# Side-chain changes in a minibinder against a CENP-V/GFA domain protein

The target is a CENP-V/GFA domain-containing protein from Onygenales: MAQSSQTPQQGEKWEDNPPYQAQSPEKFGRVFWHGSCQCGQVKYQLNREKPLDAKFCHCTSCQRLHGAPFQWAAIFHKSDVNFLNGHNGLDFYKSGENLREHSLPCKVLCSHCHSPIMDEGRNVILLFPELIDFGTGQRKKEALDLFAPR

The starting binder is an 88-residue miniprotein: GEYLLFFSIDKDGILAVNVYSDEESAQHFFGGDADLEIYVDKKTLKSREEPYKPLSDEELEKAVEVAKRIAEKYKDKDEIISHFYIDV

Folding the sequences together gives this model.
């Protein structure tokens, strides 16, 4: 059985880089969105209002990994995201090689509730918008427009 | 053959290009295993390549040429992401 520690592999550089290196409010700047896993252990901020892109992925792997008909992903730079507890409370899964470690590209999950948080690529992050608090009413409608696949 | 390129330009002005020969891997977007990664500095046009699957010298040269052309086309743009198909 492939084993990962309760924290990701002691890696040296990946923990020290966005989005895993927690950033002060002064350095991160204006926050447009907040996201959270189901249990609340993982919380993050986004300092970019409109994703760089968004898409639905209907591939079989995404369907199996999410237990859903597709994966909704919004694309951000890694520096657009700030995990409030850094790299703590996260698990990683590289599906092509069946590895439970931070080995890019990989899926990032809450280590407690197993909510999928994002796919981390080598260059960008594919965040799952269902975890983002869009509010209600008109605010939510506007947010859904910003995150719409295109 | 025909390849899909995903590219992005970060805050430092570095163009990152991911080249995919497998459309299903490319549907995993930048999160999939690319055949080749190319990084181009928009200002100097200096590049480096990280191949992850075998490519012919001709294919590599074409991909680098396209990457530099993208860097030039978007030299006045900040922070973008896009994609298109090329024949390499």
């Amino acid at each position: 059985m492939a084993q990962s520690s309760q924290t990701p592999q002691q890696g040296e550089k990946w923990e020290d880089n966005p989005p895993y290196q927690a950033q002060s409010p002064e350095k991160f700047g204006r926050v447009f969105w907040h996201g959270s896993c189901q249990c609340g252990q993982v919380k993050y901020q986004l300092n970019r209002e409109k994703p760089l892109d968004a898409k639905f992925c209907h591939c079989t792997s995404c369907q199996r990994l999410h237990g859903a008909p597709f994966q909704w992903a919004a694309i951000f730079h890694k520096s657009d995201v700030n995990f409030l507890n850094g790299h703590n409370g996260l698990d990683f899964y590289k599906s092509g090689e069946n590895l439970r470690e931070h080995s890019l590209p990989c899926k990032v999950l809450c280590s407690h509730c197993h909510s999928p948080i994002m796919d981390e690529g080598r260059n960008v992050i594919l965040l799952f918008p269902e975890l983002i608090d869009f509010g209600t009413g008109q605010r939510k409608k506007e947010a859904l427009d910003l995150f719409a696949p295109r | 053959g025909e390849y899909l390129l995903f590219f992005s330009i970060d805050k430092d002005g570095i163009l990152a290009v991911n080249v995919y020969s497998d459309e299903e891997s490319a549907q995993h977007f930048f999160g999939g295993d690319a055949d080749l990664e190319i990084y181009v500095d928009k200002k100097t046009l200096k590049s480096r390549e990280e191949p992850y699957k075998p490519l012919s010298d001709e294919e590599l040269e074409k991909a680098v040429e396209v990457a530099k052309r993208i860097a030039e086309k978007y030299k006045d743009k900040d922070e973008i992401i896009s994609h298109f198909y090329i024949d390499v």

The site on the target takes in the N-terminal tail (Met1 to Thr7), a strand and a cysteine-rich stretch (Leu52 to Cys62), and the region from Asp119 to Leu126. Around these lie Arg48, Ile75 to Asp80, Lys94 and Pro105.

All structures and outcomes here are computed predictions, untested by experiment. Each variant is built on and compared with the parent sequence, meaning the best design so far. Substitutions always refer to the binder. The first parent is the starting binder, which the model cannot place on the target with confidence.

## 1. K11E/D33P

As long as K11E/D33P is included, the binder is predicted to underperform the parent sequence. One binder loop has its charge reversed, and another trades an acid for a rigid proline. Neither design docks convincingly, so there are no contacts to explain the drop, and both substitutions are discarded.

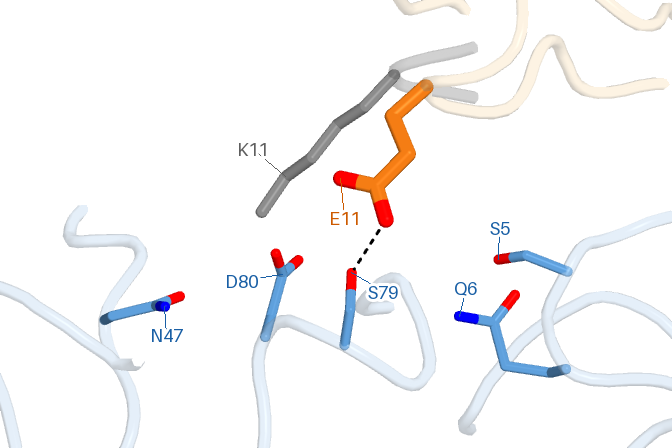
K11E near target Gln6, Ser79 and Asp80, with the old side chain gray, the new one orange and target residues blue. Only one of the repeated predictions is pictured each time, with dashes for its possible hydrogen bonds; the text counts only contacts that most of the models share.

## 2. N18Y/Y52E

The binder bearing N18Y/Y52E is expected to stick to the target less well than the parent sequence. The binder's second strand gains an aromatic ring, while a loop loses one in favor of an acid. Again there is no reliable complex to interpret, and the starting binder remains the parent.

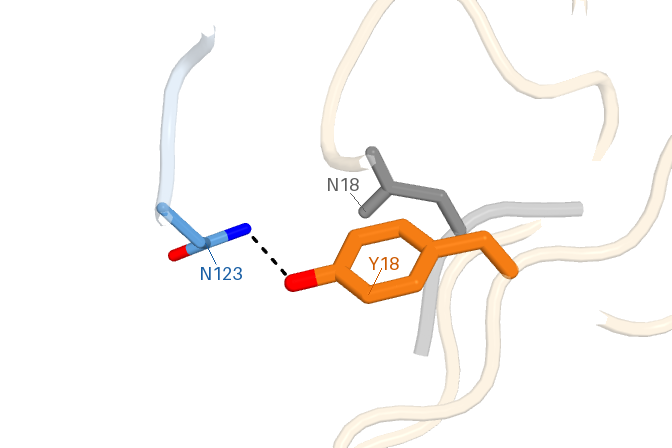
N18Y beside target Asn123.

## 3. E37D

For binding to the target, E37D is predicted to be highly favorable. A well-defined complex now appears, in which Asp37, on the binder's third strand, forms a salt bridge with target Arg122. The charge is unchanged and the side chain is just one methylene shorter. It may present its carboxylate better, though one salt bridge hardly explains a whole interface settling into place. E37D is carried forward.

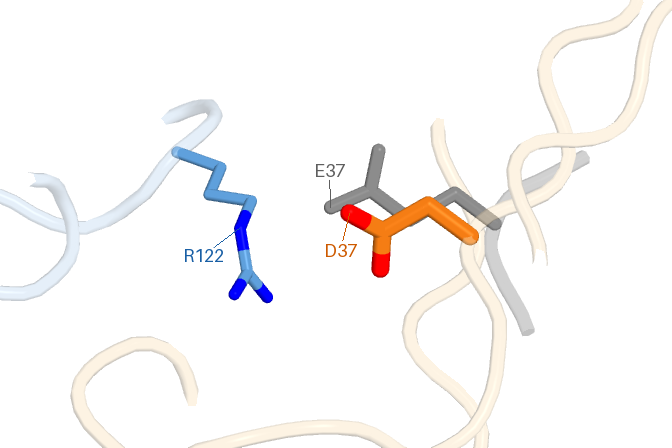
E37D beside target Arg122.

## 4. D33P/I81L

In the presence of D33P/I81L, predicted binding appears greatly diminished, and the pair is dropped. In the parent, binder Asp33 forms salt bridges with target Lys94 and Arg122 and rests against Pro105. Binder Ile81, on the fifth strand, lies against target Leu52, Asp53 and Ile75. The variant has no dependable docking position. Proline cannot pair with those basic residues, which is a plausible cause, but the leucine may contribute too.

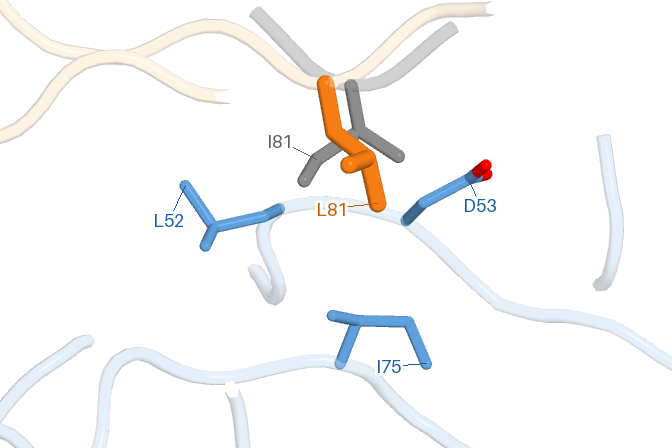
I81L with target Leu52, Asp53 and Ile75.

## 5. F29A/D33P

In the F29A/D33P variant, the modelled interaction with the target is severely weakened. Binder Phe29 normally reaches from a loop to target Lys55 and Cys57, and alanine offers far less nonpolar surface. The salt bridges of binder Asp33 are sacrificed as well, and the complex becomes uncertain. Either loss could be responsible, so the parent keeps both residues.

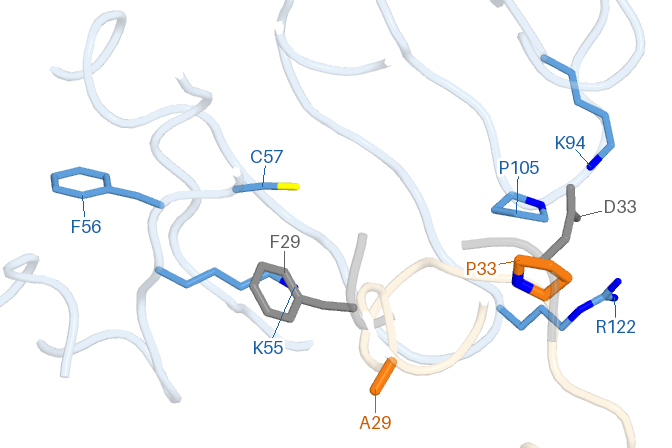
F29A/D33P with target Lys55, Phe56, Cys57, Lys94, Pro105 and Arg122.

## 6. G31S/G32D

As long as G31S/G32D is included, the binder is expected to fall far behind the parent sequence. Both binder glycines only graze target Pro105, with Gly31 also brushing Leu126, yet replacing them leaves no trustworthy binding mode. Glycine allows tight turns and close approaches, so the pair may shape the loop that presents binder Phe29 and Asp33. The glycines stay.

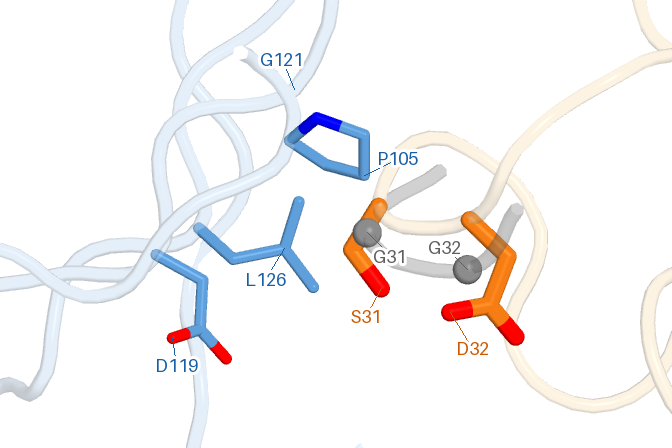
G31S/G32D near target Pro105, Asp119, Gly121 and Leu126.

## 7. D37E/I81L

The binder bearing D37E/I81L is predicted to stick to the target much worse than the parent sequence. The restored binder Glu37 still forms a salt bridge with target Arg122 and also leans against it, so the presence of that bridge cannot be all that separates Asp from Glu. Binder Leu81 keeps target Leu52 and Ile75 but loses Asp53. These small differences do not account well for so large a drop, and neither substitution is kept.

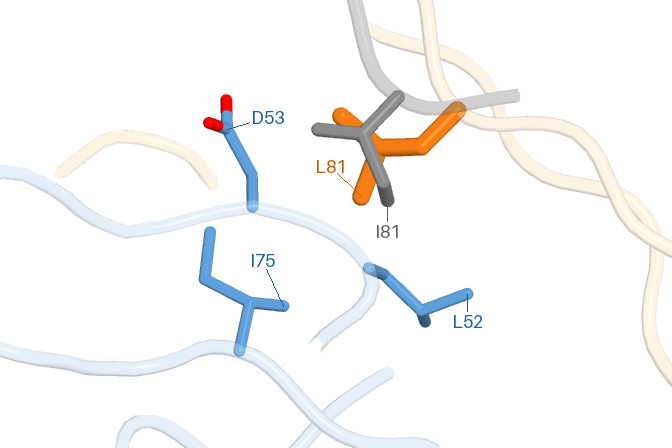
I81L beside target Leu52, Asp53 and Ile75.

## 8. D10N/Y39A

The computed effect of D10N/Y39A on binding is strongly unfavorable. Both parent residues engage the target's tail. Binder Asp10, on the first strand, hydrogen-bonds to Ser4 and touches Gln6. Binder Tyr39, on the third, contacts Thr7 and both touches and hydrogen-bonds to Asn123. With the charge and the ring removed together, the model cannot place the binder reliably. A looser hold on the tail is one possible reason, and the pair is rejected.

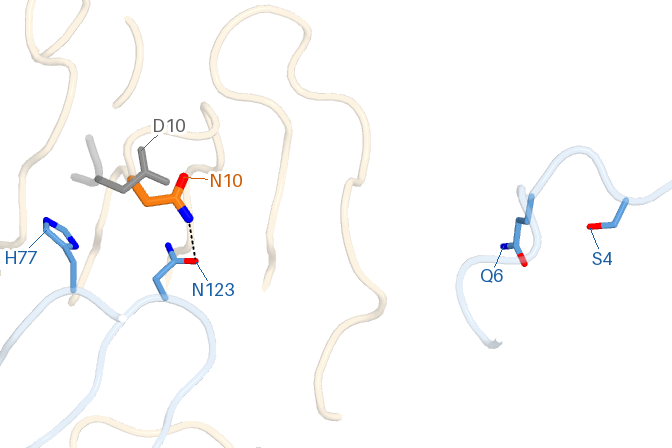
D10N with target Ser4, Gln6, His77 and Asn123.

## 9. D12N/N18E

In the presence of D12N/N18E, predicted binding appears enhanced. Binder Asp12 had hydrogen-bonded to target Ser5, including its backbone, whereas Asn12 only skims it. Binder Glu18 retains the hydrogen bond that Asn18 made to target Asn123. Elsewhere, the salt bridge from binder Asp37 to target Arg122 disappears.

The contacts therefore do not explain the gain. In effect, a negative charge moves from a loop to the second strand, which might better suit the target's charge distribution. Both substitutions join the parent sequence.

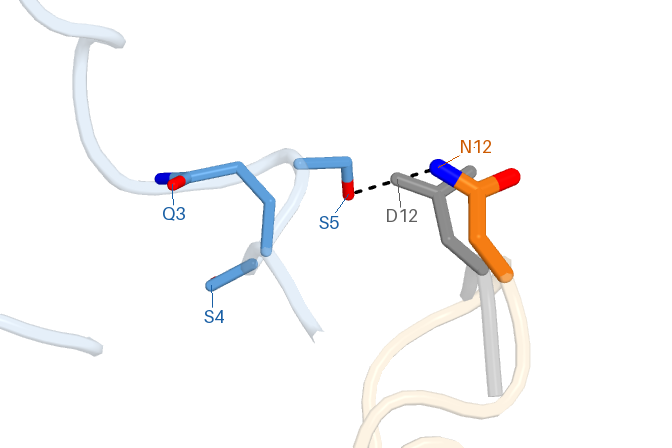
D12N with target Gln3, Ser4 and Ser5.

## 10. D33W/E79Y

In the D33W/E79Y variant, the interaction is predicted to be much weaker. Binder Trp33 still meets target Pro105 but cannot form salt bridges with Lys94 and Arg122. On the fifth strand, binder Glu79 had paired with target Arg48 and rested against His77, while Tyr79 makes only glancing contact there.

The binder shifts, its Lys11 loses a salt bridge to target Asp80, and its Asp37 regains the one to Arg122. Aromatic bulk seems a poor trade for acids facing basic residues, although the two effects cannot be separated. The parent is unchanged.

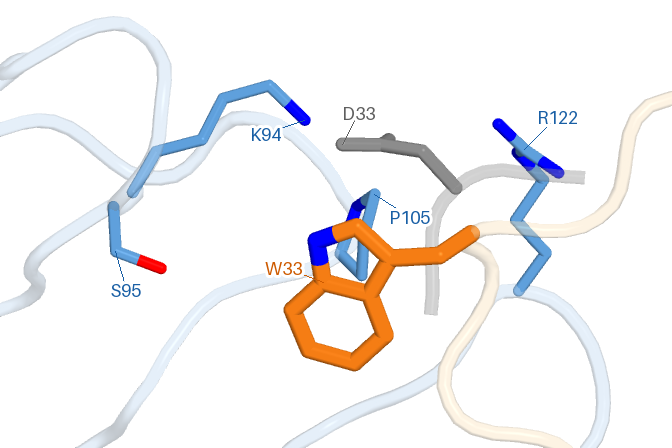
D33W with target Lys94, Ser95, Pro105 and Arg122.

## 11. S8V/E79D

As long as S8V/E79D is included, the binder is predicted to outbind the parent sequence. On the binder's first strand, Ser8 hardly reached target Val124, but Val8 settles against it. Valine both favors strands and matches that nonpolar neighbor. Binder Asp79 keeps the salt bridge with target Arg48, now hydrogen-bonds to His77 and adds contact with Leu52.

The binder's first helix also engages, with Glu24 and Gln27 meeting target Cys59 and Glu24 hydrogen-bonding to the Thr60 backbone. Either substitution could drive the improvement, and both are carried forward.

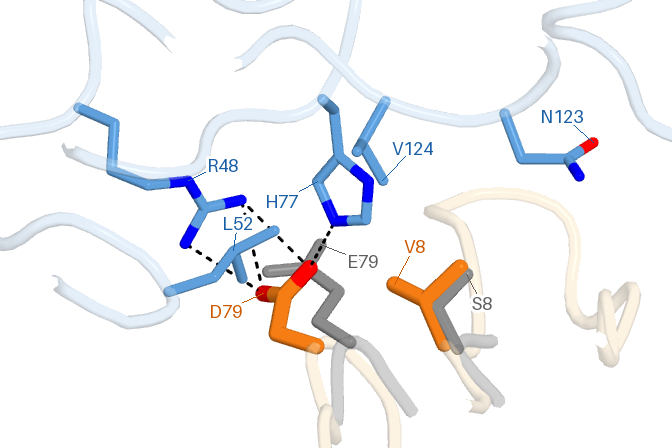
S8V/E79D with target Arg48, Leu52, His77, Asn123 and Val124.

## 12. Q27F

The binder bearing Q27F is expected to stick to the target far worse than the parent sequence. Binder Gln27 lay against target Cys59, while Phe27 only brushes Cys57. Binder Glu24 loses its contact with Cys59 and its bond to the Thr60 backbone, and binder His28 moves from Cys57 toward Ser61. Binder Phe30 picks up target Ile75 and Leu126, evidently without compensating. The ring probably disturbs how the helix sits, so Gln27 stays.

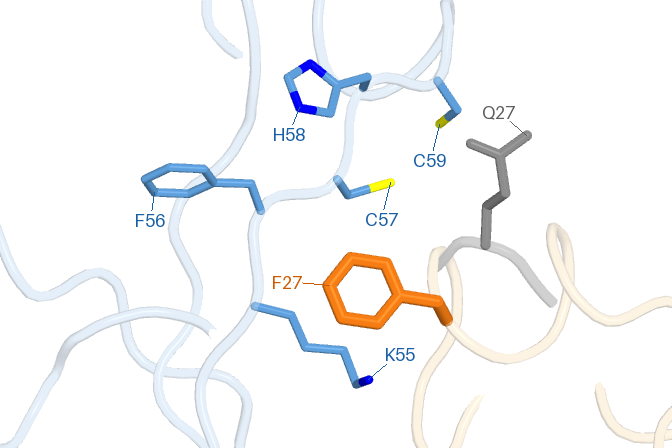
Q27F along target Lys55 to Cys59.

## 13. R48K/F84V

R48K/F84V is predicted to have essentially no effect on binding. Binder Arg48, on the fourth strand, touches target Met1 and hydrogen-bonds to Gln3 and the Ala2 backbone. Lysine makes only faint contact with these residues, and binder Glu24 also slips off target Cys59. Binder position 84 has no lasting target contact as either Phe or Val. The bonds to the tip of the tail seem dispensable, but with no gain the pair is not adopted.

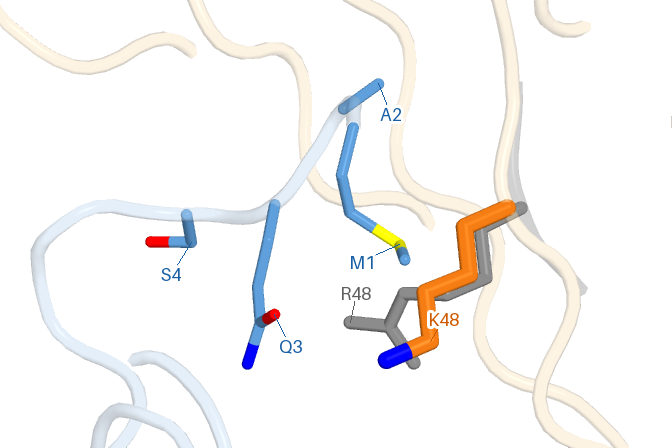
R48K with target Met1, Ala2, Gln3 and Ser4.

## 14. V8I/H28K

In the presence of V8I/H28K, predicted binding appears about the same. Binder Ile8 fails to hold Val8's contact with target Val124. Binder His28 had nestled against target Cys57 and Cys62 and hydrogen-bonded to Asp119, whereas Lys28 lies against Cys59. Binder Glu24 loses Cys59 and its bond to the Thr60 backbone. The contacts do not show why this costs so little, and the parent stays as it is.

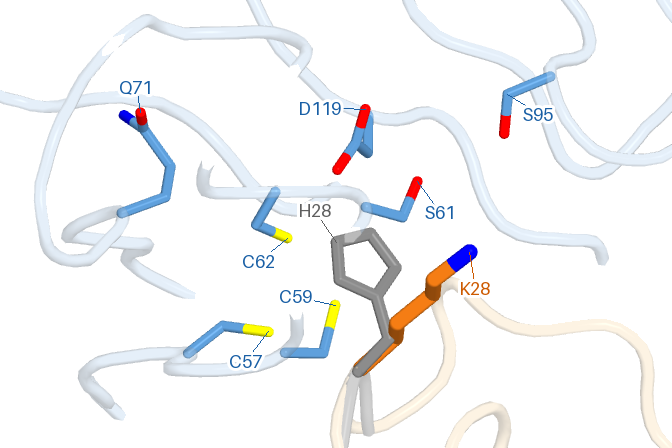
H28K with target Cys57, Cys59, Cys62 and Asp119.

## 15. E24L

In the E24L variant, the computed interaction is drastically weakened. Binder Glu24 rests against target Cys59 and hydrogen-bonds to Thr60, including its backbone. Leucine cannot make such bonds, and the binder no longer docks with confidence. Since earlier variants tolerate losing some of Glu24's contacts, the remaining bonding to Thr60 or the charge itself may be what matters. Glu24 is retained.

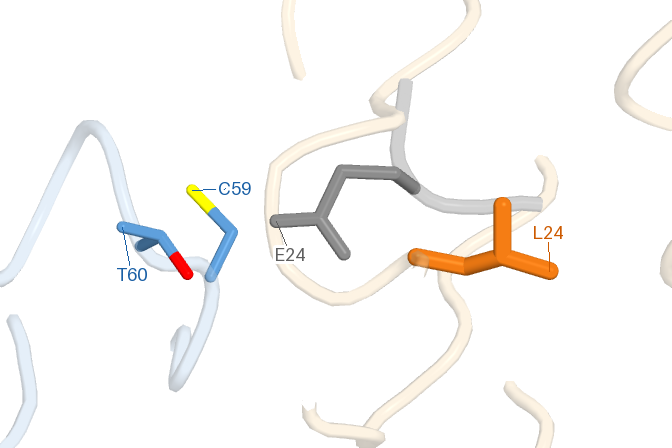
E24L with target Cys59 and Thr60.

## 16. N12L

As long as N12L is included, the binder is predicted to underperform the parent sequence by a wide margin. Binder Asn12 hydrogen-bonds to target Ser5 in the current parent, but Leu12 sits against His77 and the whole binder shifts. Binder Lys11 loses His77, and Glu24 loses Cys59 and the Thr60 backbone. Asp and Asn can both bond to the tail, while a nonpolar side chain seems to pull this loop elsewhere. Asn12 stays.

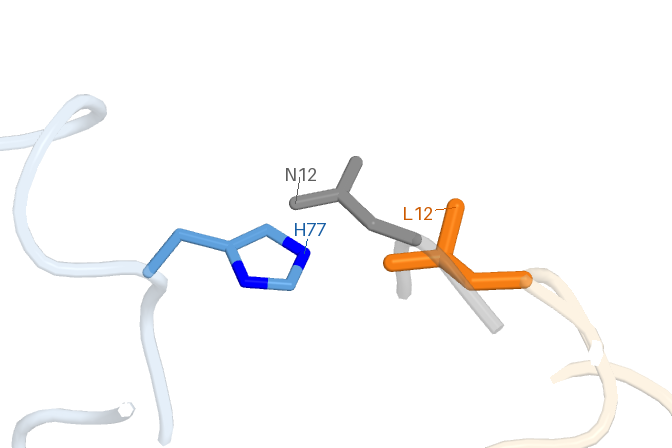
N12L beside target His77, with the old binder superimposed on the new pose.

## 17. K11R/A34K

The binder bearing K11R/A34K is expected to stick to the target much less well than the parent sequence. Binder Lys11 forms a salt bridge with target Asp80, hydrogen-bonds to Ser79 and touches His77, despite the like charge of target Arg48 nearby. Binder Ala34 sits just within reach of target Arg122. The variant has no reliable placement. Arginine may fit the first spot poorly, or the new lysine may repel Arg122. Neither is kept.

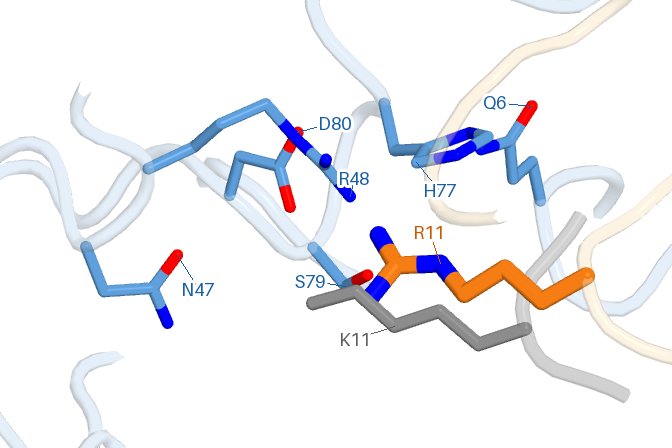
K11R with target Arg48, His77, Ser79 and Asp80, the variant being overlaid on the parent's pose.

## 18. G31F

For binding to the target, G31F is predicted to be very unfavorable. Binder Gly31 only lightly touches target Pro105 and Leu126, which might suggest space for a hydrophobic group, but phenylalanine leaves the model without a convincing complex. Together with G31S/G32D, this suggests that the position lacks room for a side chain or needs glycine's backbone freedom. Gly31 remains.

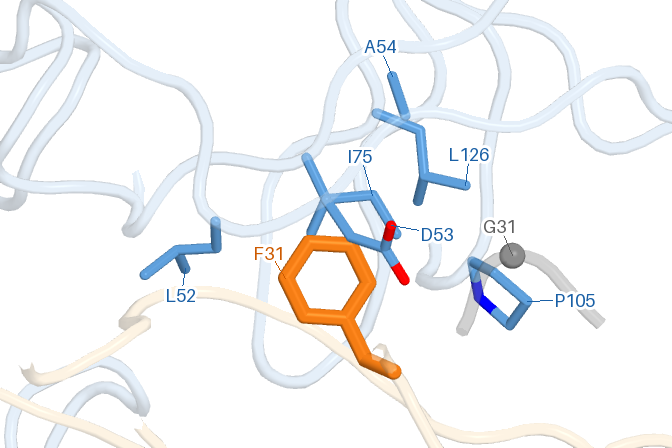
G31F near target Leu52, Ile75, Pro105 and Leu126, the variant being overlaid on the parent's pose.

## 19. D37Q

In the presence of D37Q, predicted binding appears diminished. Binder Asp37 by now only grazes target Arg122 and Asn123, while Gln37 lies against Arg122 and hydrogen-bonds to Asn123. The added contact does not explain the loss. Glu also accompanies poorer results here, so a short side chain may be preferred, with a negative charge near Arg122 possibly helping. Asp37 is kept.

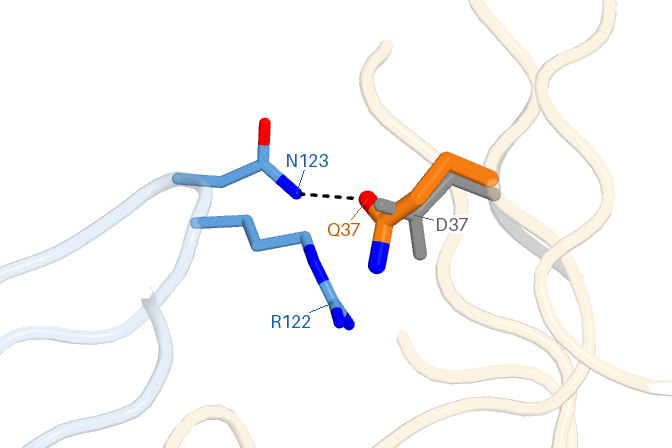
D37Q with target Arg122 and Asn123.

## The best design and what the target wants

The best design is variant 11, carrying S8V/D12N/N18E/E37D/E79D: GEYLLFFVIDKNGILAVEVYSDEESAQHFFGGDADLDIYVDKKTLKSREEPYKPLSDEELEKAVEVAKRIAEKYKDKDDIISHFYIDV

It has a confidently modelled interface and is predicted to bind far better than the starting binder.

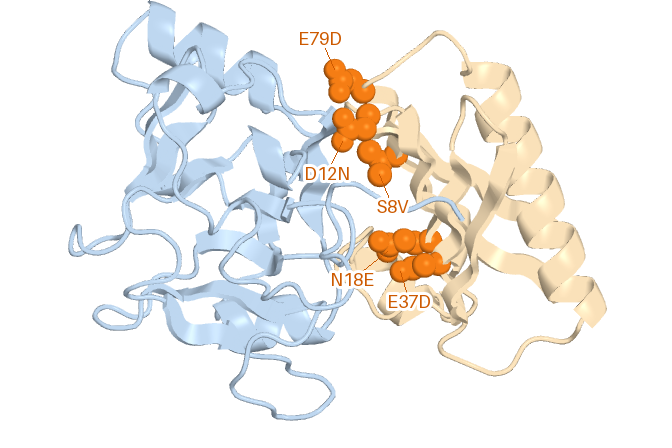
The final complex, with the target pale blue, the binder pale orange and side chains that differ from the start as orange spheres.

The predictions favor acids facing the target's basic residues: binder Asp33 at Lys94, Asp37 near Arg122 and Asp79 at Arg48. Binder Lys11 supplies the opposite charge for target Asp80. They also favor hydrogen-bonding side chains, with binder Asp10 and Asn12 at target Ser5, Glu18 and Tyr39 at Asn123, and Glu24 at Thr60.

Nonpolar contact comes from binder Phe29 against target Lys55 to Cys57 and Leu126, Val8 and Phe30 against Val124, and Ile81 against Leu52 and Ile75. Binder positions 8, 28, 48 and 84 appear to tolerate the replacements tried.

The single substitutions give the clearest evidence, since the other positions change only in pairs. They favor Asp37, Glu24, Gln27, Asn12 and Gly31 in the binder. The predictions argue against putting large hydrophobic residues at the last four of these, lengthening residue 37, or removing acids that face the target's lysine and arginines.